# Editing a minibinder against a Lactobacillus delbrueckii GGDEF domain protein

Target, a GGDEF domain-containing protein from Lactobacillus delbrueckii: MDLSQKAIEQPECTDLFIGLVDIDYLKQINDNYGHRMGDLAIQRLSQCLEKGLEVDYRDRADFVEKFDPAKDNVLARLGGDEFVFACHCPSEAACLEKMQGLQAAFAKEEIALDGQRLSQLRFSCGVIPLPKQLT

Starting design, a 64-residue minibinder: SHSHGNGYVKVLKLSEKSQEKVYKAGDDFVEAIAEAAEDPSLIEKVYEAAYNLRDAIVEAAKEQ

Computed backbone of the complex, before any changes:
């Protein structure tokens, strides 16, 4: 399927948003609780984003069979502590509300390791509307 | 960009120059993923596009 041709034929209405997510205070988490706790915090963020963005594929074969770039969201993990995403939302406000809801859900996460508890997990996110085929 | 440690979500305002760079990188990222879905040997192109997009977003954020 030639996905680039389909994108070119769409009008300038944008329903795709890109963003960068960064976990807050990771150095402090590592310093105060150890790197295993920091790794767990990053894993929880990944799970929260995967669920919220609906990018839960079992394996590559499942992804290849099901992925539709016109409808499906994308999440890529970078450097262990950053994530880049592309998300389909009906508006900029809907995208902000979705990401703010994920941030609130992430804040409610609690991680327990070796008798220590970590809560109030936070991330920061910058979002940019991505117009289709603007050139 | 990783320096934004206050737990906020916002839309970044872009200069015209940053818009061009970010939009190009965003388009490349989406295209690279679509190509890798059909040809897994292209996975390195996806990560390259993701880092290019990350860099473009970070540079644009510094212009705020």
């Amino acid at each position: 399927m030639d996905l680039s041709q389909k994108a070119i034929e769409q009008p300038e209405c944008t329903d795709l948003f890109i963003g960068l997510v960064d976990i807050d205070y990771l150095k402090q988490i590592n310093d105060n609780y150890g790197h295993r706790m920091g790794d767990l915090a990053i894993q929880r963020l990944s799970q929260c984003l995967e669920k919220g963005l609906e990018v839960d594929y079992r394996d590559r074969a499942d992804f290849v069979e099901k992925f539709d770039p016109a409808k499906d969201n994308v999440l890529a993990r970078l450097g262990g502590d950053e994530f880049v995403f592309a998300c389909h939302c009906p508006s900029e406000a809907a995208c902000l509300e979705k990401m703010q809801g994920l941030q609130a859900a992430f804040a409610k996460e609690e991680i327990a390791l070796d008798g220590q508890r970590l809560s109030q997990l936070r991330f920061s996110c910058g979002v940019i509307p991505l117009p289709k085929q603007l050139t | 960009s990783h320096s934004h440690g206050n737990g906020y979500v916002k839309v970044l305002k872009l200069s015209e120059k940053s818009q061009e760079k970010v939009y190009k990188a965003g388009d490349d990222f989406v295209e690279a993923i679509a190509e890798a879905a059909e040809d897994p040997s292209l996975i390195e192109k996806v990560y390259e596009a993701a880092y290019n997009l990350r860099d473009a977003i970070v540079e644009a954020a510094k212009e705020q």

The site spanned the target's sheet and neighbouring helices and loops. In the starting design, an extended binder segment paired with the target's strand at C125 and V127. The binder's first helix reached target F67, V74 and P131, while its second lay across target I18, L20, L78 and E82.

All structures and binding changes here came from computational modelling, not measurement. Each candidate was compared with the baseline, the best design up to that point, and every edit refers to the binder.

## Candidate 1

G7->A + V9->P + L12->F + A37->L was predicted to impair binding, and the model could not place the candidate reliably. Three edits fell in the extended segment, where G7 had hydrogen bonded to target D24, Q103 and S124, V9 had packed on target M99, Q100 and C125, and L12 had paired with target V127. Proline lacks a backbone NH and suits strands poorly, making it one possible cause. The starting design remained the baseline.

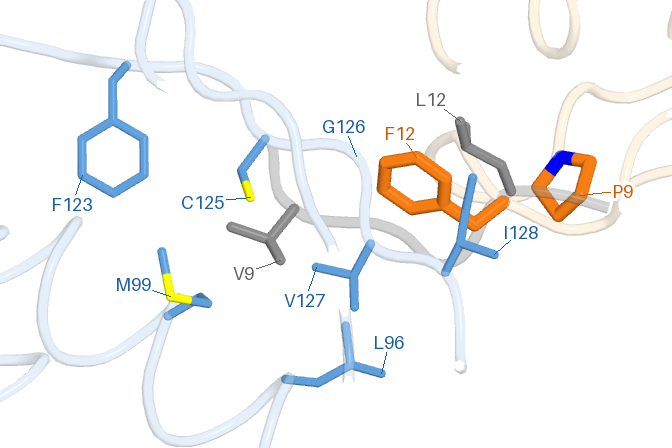
L12->F and V9->P near target M99, C125 and I128, overlaid on the baseline pose, with old side chains gray, new ones orange and target residues blue. These views use one predicted model apiece and draw its polar contacts as dashes; the discussion ignores those that don't recur across predictions.

## Candidate 2

L14->Y + F29->E + A34->P + E38->D gave a poorer predicted binder with an uncertain pose. F29 had covered the hydrophobic target residues V74, A76 and V84, an unwelcoming place for a charge. Proline could also have bent the first helix where A34 had met target P69, though neither explanation was tested alone.

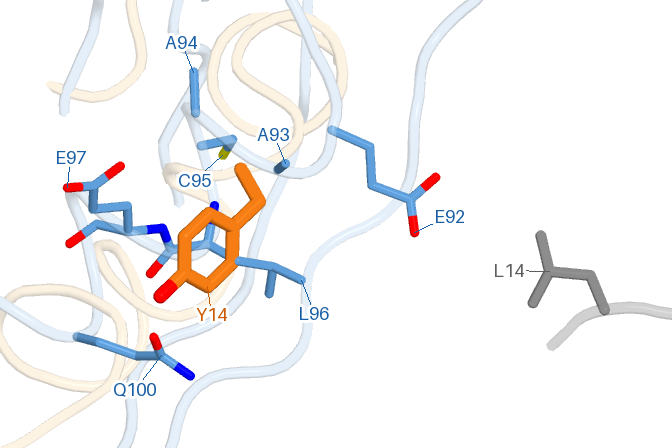
L14->Y overlaid on the baseline pose, with target E92, L96 and Q100.

## Candidate 3

With Y8->E + K10->Q + A50->K + R54->F, the design was a poorer predicted binder, and its placement was unresolved. R54 had formed a salt bridge with target E82, which phenylalanine cannot do. Lysine also brought length and charge to position 50, where a small alanine had rested against target L78.

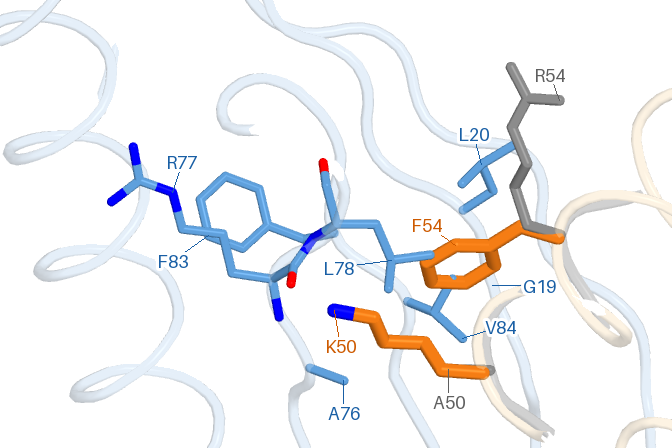
R54->F and A50->K overlaid on the baseline pose, with target L20, L78 and V84.

## Candidate 4

I33->M + R54->H was predicted to impair binding. I33 had packed on target F67 and V74, and R54 had lain along target L20 and L78 while pairing with E82. Histidine is shorter and mostly neutral, so it may not have served both roles, but no dependable pose emerged to check this.

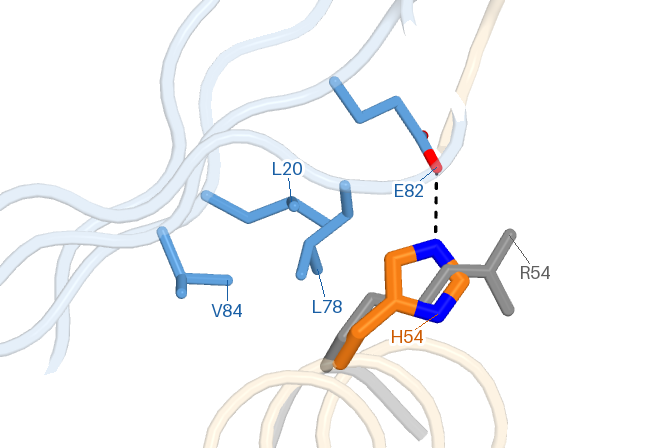
R54->H with target L20, L78, E82 and V84.

## Candidate 5

L14->W + I33->Y made a poorer predicted binder. Large rings replaced aliphatic side chains that had touched target I128 (from L14) and target F67 and V74 (from I33). Crowding was plausible, although the complex was too uncertain to show it.

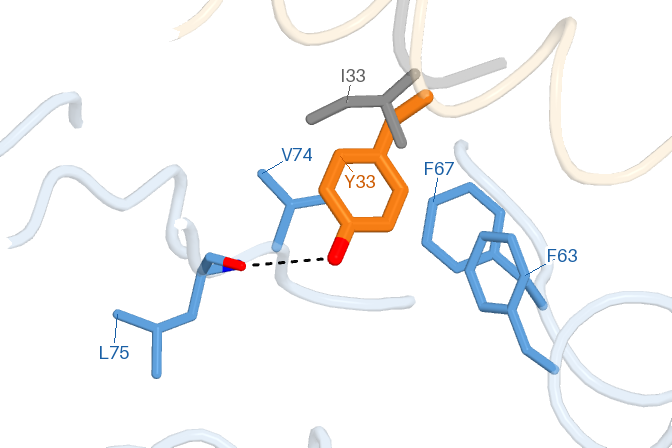
I33->Y with target F63, F67 and V74.

## Candidate 6

The pair G7->Y + F29->L was predicted to impair binding and left the binding mode in doubt. G7 had come close enough to the target for several backbone hydrogen bonds, perhaps leaving no room for a ring. Leucine kept position 29 hydrophobic but offered less surface to target V74, A76 and V84.

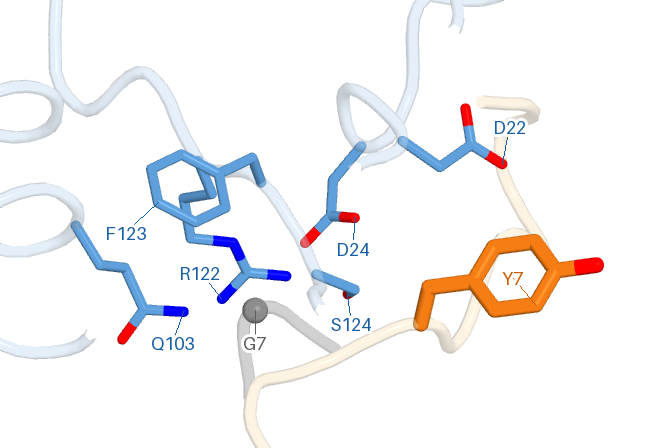
G7->Y overlaid on the baseline pose, with target D24, Q103 and S124.

## Candidate 7

G7->R + V9->T + V22->L + Y23->I produced a poorer predicted binder that could not be positioned with confidence. It gave up the glycine and put a hydroxyl at position 9, beside target M99. It also reshaped the helix residues that had met target I128, L130 and P131, so the cause could not be narrowed down.

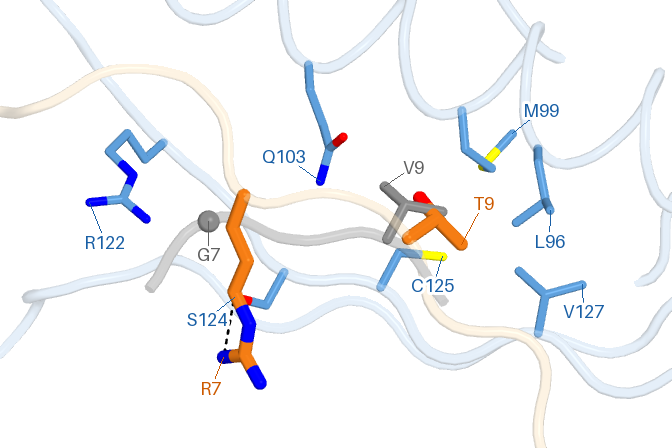
V9->T and G7->R with target M99, Q103, S124 and C125.

## Candidate 8

Together, K10->F + I33->L + A37->K + P40->R were predicted to impair binding. K10 had bonded to target C125 and V127 through its backbone, which phenylalanine could in principle preserve. A37 and P40 had touched target F63 and R60, so the two new positive charges may have been unwelcome. Without a trustworthy pose, this remained conjecture.

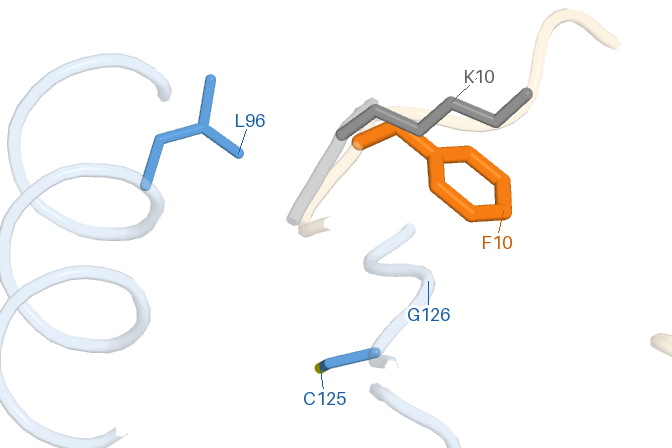
K10->F with target L96, C125 and G126.

## Candidate 9

A50->S + I57->V yielded a poorer predicted binder with no settled placement. Both edits were modest: serine added polarity where A50 had touched target L78, and valine removed a carbon where I57 had packed on target L20 and I128. The second helix may have depended on close nonpolar packing here.

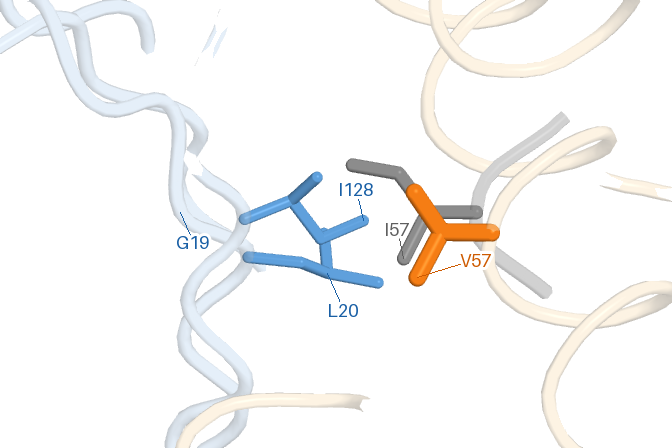
I57->V with target G19, L20 and I128.

## Candidate 10

Combining Y8->F + V9->Y + V11->M + R54->D was predicted to impair binding, and the pose was unreliable. The two valines had faced the target helix carrying L96 and M99, and both were replaced by larger residues. Aspartate reversed the charge opposite target E82, potentially turning attraction into repulsion.

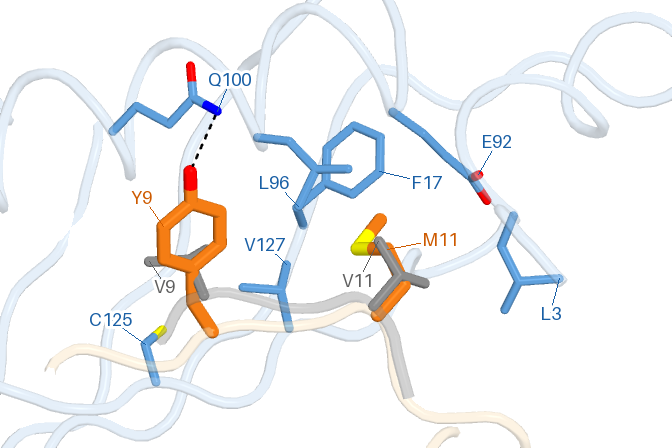
V9->Y and V11->M with target E92, L96, Q100 and V127.

## Candidate 11

G7->I + K10->E resulted in a poorer predicted binder, with no clear docking position. Both original residues had hydrogen bonded to the target through their backbones. A branched side chain at position 7 might have obstructed the approach to target S124, though the charge reversal at position 10 could also have mattered.

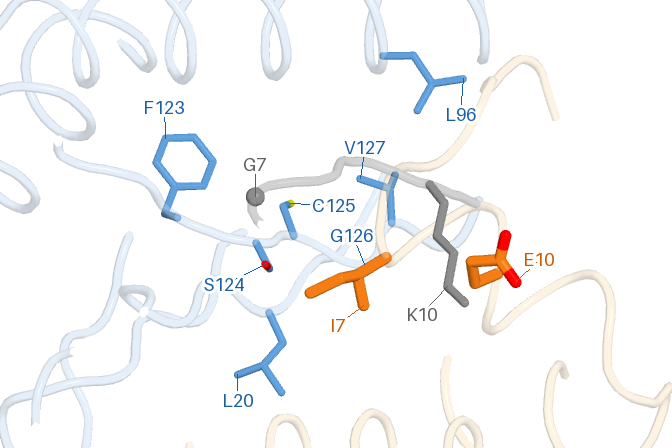
G7->I and K10->E overlaid on the baseline pose, with target S124, C125 and V127.

## Candidate 12

F29->L + Y51->F was predicted to impair binding. Y51 had packed on target L78 and hydrogen bonded to the backbone of target G79, and phenylalanine lacks the hydroxyl for that bond. As in candidate 6, leucine replaced the ring over target V84. The pose was too doubtful to tell which loss counted, and the baseline was still the starting design.

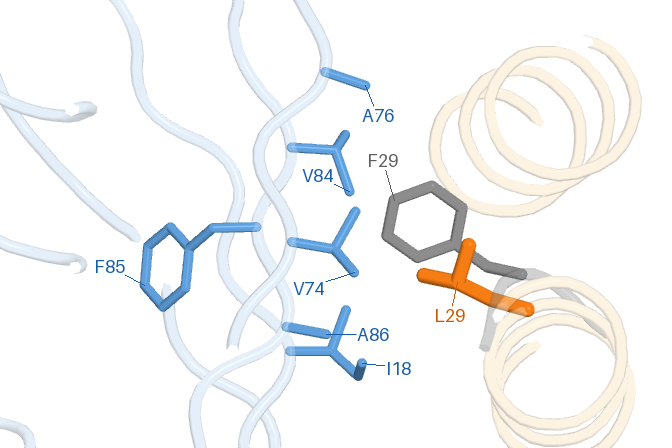
F29->L with target V74, A76 and V84.

## Candidate 13

I33->L + V58->L gave a better predicted binder. L33 kept isoleucine's contacts with target F67 and V74, while L58 packed on target L20, which valine had only grazed. Leucine's extra reach at position 58 was the likelier explanation, although the edits were not separated. Both entered the new baseline.

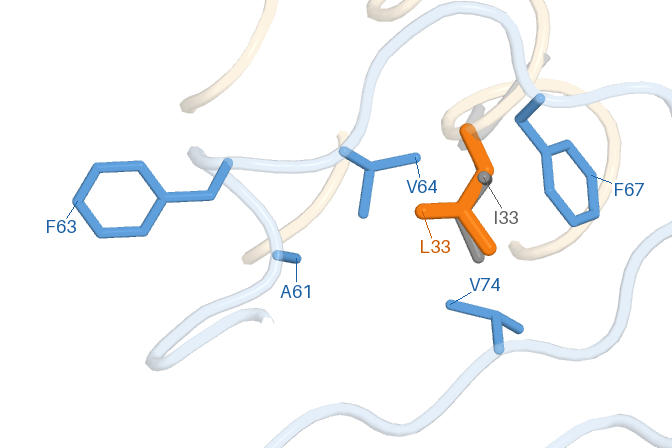
I33->L with target F63, F67 and V74.

## Candidate 14

L33->V + A37->S was predicted to improve binding greatly. The smaller V33 still touched target F67 and V74. In this baseline A37 had packed on target E65 and F67, whereas S37 met K66 and F67. Compact side chains may have let the helix settle against this loop, but so small a contact shift did not explain the size of the gain. Both edits were carried forward.

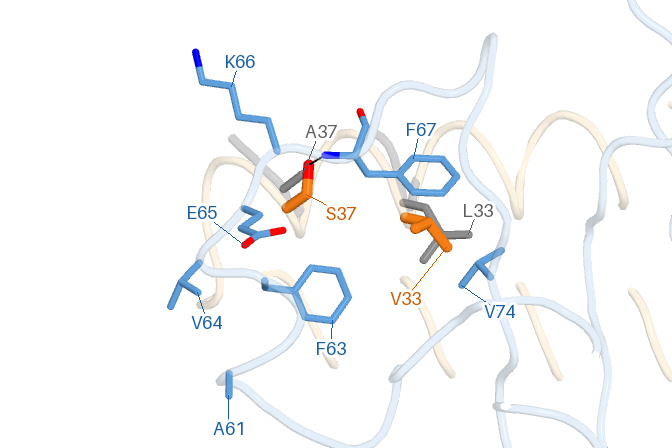
A37->S and L33->V with target E65, K66, F67 and V74.

## Candidate 15

V9->T + Y23->F made a much poorer predicted binder. T9 traded packing on target Q100 and Q103 for a contact with V127 and a hydrogen bond to Q103, and binder Y8 gained a backbone bond to Q103 too. F23 retained the contacts with target L130 and P131. Placing a hydroxyl among target L96, M99 and V127 may have cost more than the new bonds returned, though an effect of F23 could not be excluded.

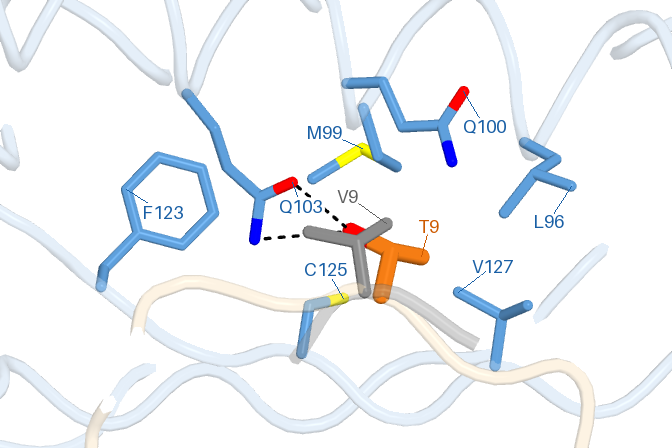
V9->T with target L96, M99, Q100 and Q103.

## Candidate 16

K10->V + S37->F was predicted to impair binding severely. V10 preserved the backbone pairing with target C125 and V127. F37 kept target F67 but left K66 for F63 and V64. Elsewhere, binder V9 lost target Q100 and Q103 and binder L12 lost G126, while binder N6 and Y8 found new contacts. Either edit may have shifted the extended segment into a less favorable fit.

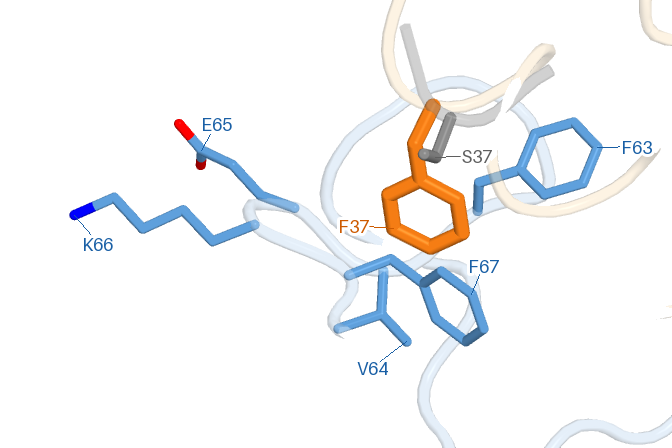
S37->F with target F63, V64, K66 and F67.

## Candidate 17

With S18->L + E20->K + D27->Y + E35->R, the design was a better predicted binder. D27 had only brushed target L130 and P131, whereas Y27 packed on L130 and L134 and hydrogen bonded to the backbone of P131. Tyrosine suited this nonpolar patch with its available backbone partner. Binder V11 also gained packing on target L96 and V127, while binder Y23 lost L130 and binder I57 lost I128.

The other edited positions had no lasting target contact before or after, but could have acted through helix stability or overall charge. All four edits joined the baseline.

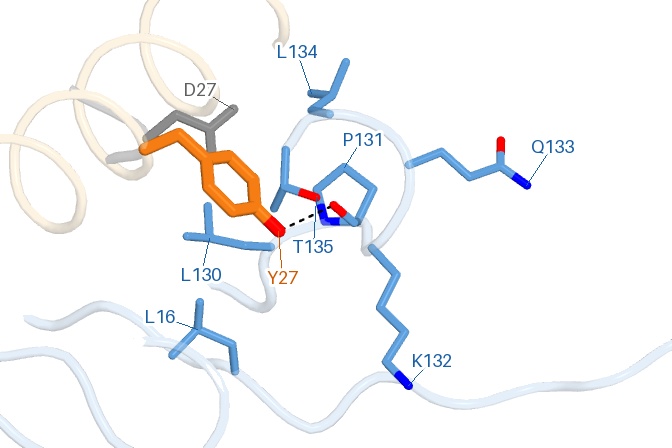
D27->Y with target L130, P131 and L134.

## Candidate 18

K10->T + I57->W produced a far poorer predicted binder. T10 kept the strand pairing, and W57 extended isoleucine's contacts with target G19 and L20 to I18, G126, V127 and I128. Binder V9 and Y23 also gained packing, but binder L12, L14 and A50 lost target G126, I128 and L78, respectively. The bulky ring may have displaced its neighbours, although threonine's share was unknown.

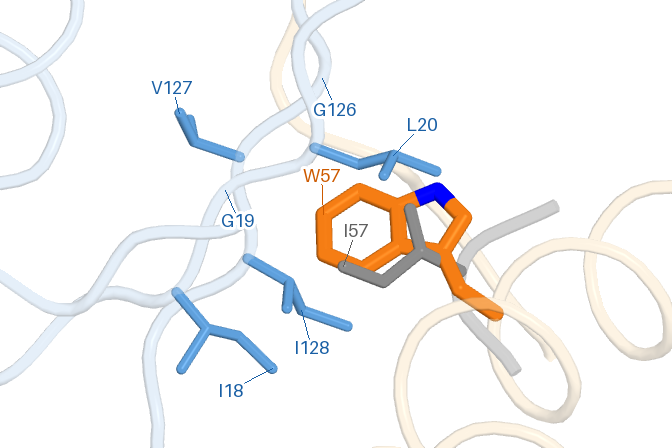
I57->W with target I18, L20, G126 and I128.

## Candidate 19

G5->S + N6->Q + V22->P + R54->A was predicted to impair binding sharply. A54 lost the salt bridge with target E82 and barely reached L20 and L78. Binder positions 5, 6 and 7 lost backbone bonds to target Y25, R122 and S124, and binder V11 lost L96 and V127. P22 still touched target I128 but may have strained its helix. New contacts, including a salt bridge from binder K13 to target E92, apparently did not compensate.

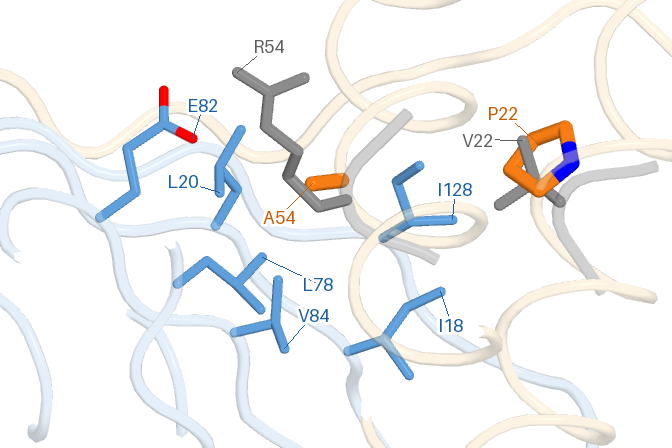
R54->A and V22->P with target L20, L78, E82 and I128.

## The final design

Candidate 17 was the best overall, a far better predicted binder than the start, with a confidently modelled interface. Relative to the start, it carried S18->L + E20->K + D27->Y + I33->V + E35->R + A37->S + V58->L.

Final sequence: SHSHGNGYVKVLKLSEKLQKKVYKAGYDFVEAVARASEDPSLIEKVYEAAYNLRDAILEAAKEQ

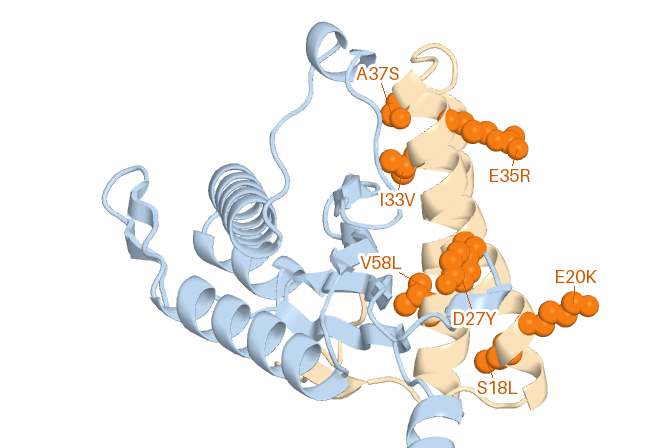
The whole final complex, with the target pale blue, the binder pale orange and side chains that differ from the start as orange spheres.

## What the predictions favored

Because edits came in groups, these preferences were inferences. Along the extended segment, the predictions favored keeping binder G7 beside target D24, Q103 and S124, and the backbone pairing of Y8, K10 and L12 with target C125 and V127. Valines at positions 9 and 11 suited the target helix bearing L96 and M99.

In the first helix, they favored aromatic rings at positions 23 and 27 near target P131 and L134, and F29 over target V74, A76 and V84. Compact residues suited the target loop around F67: valine at 33, and serine at 37, which hydrogen bonded to that residue's backbone in the final model. Beside it, binder E38 formed a salt bridge with target K66.

In the second helix, they favored A50 and Y51 against target L78, a long positive side chain at 54 for target E82, and medium aliphatic residues at 57 and 58 over target L20.

Every candidate replacing binder G7, V9, K10, F29 or R54 was a poorer predicted binder. The predictions also argued against large side chains at 37 or 57, prolines within the strand or first helix, and new contacts gained at the expense of existing packing.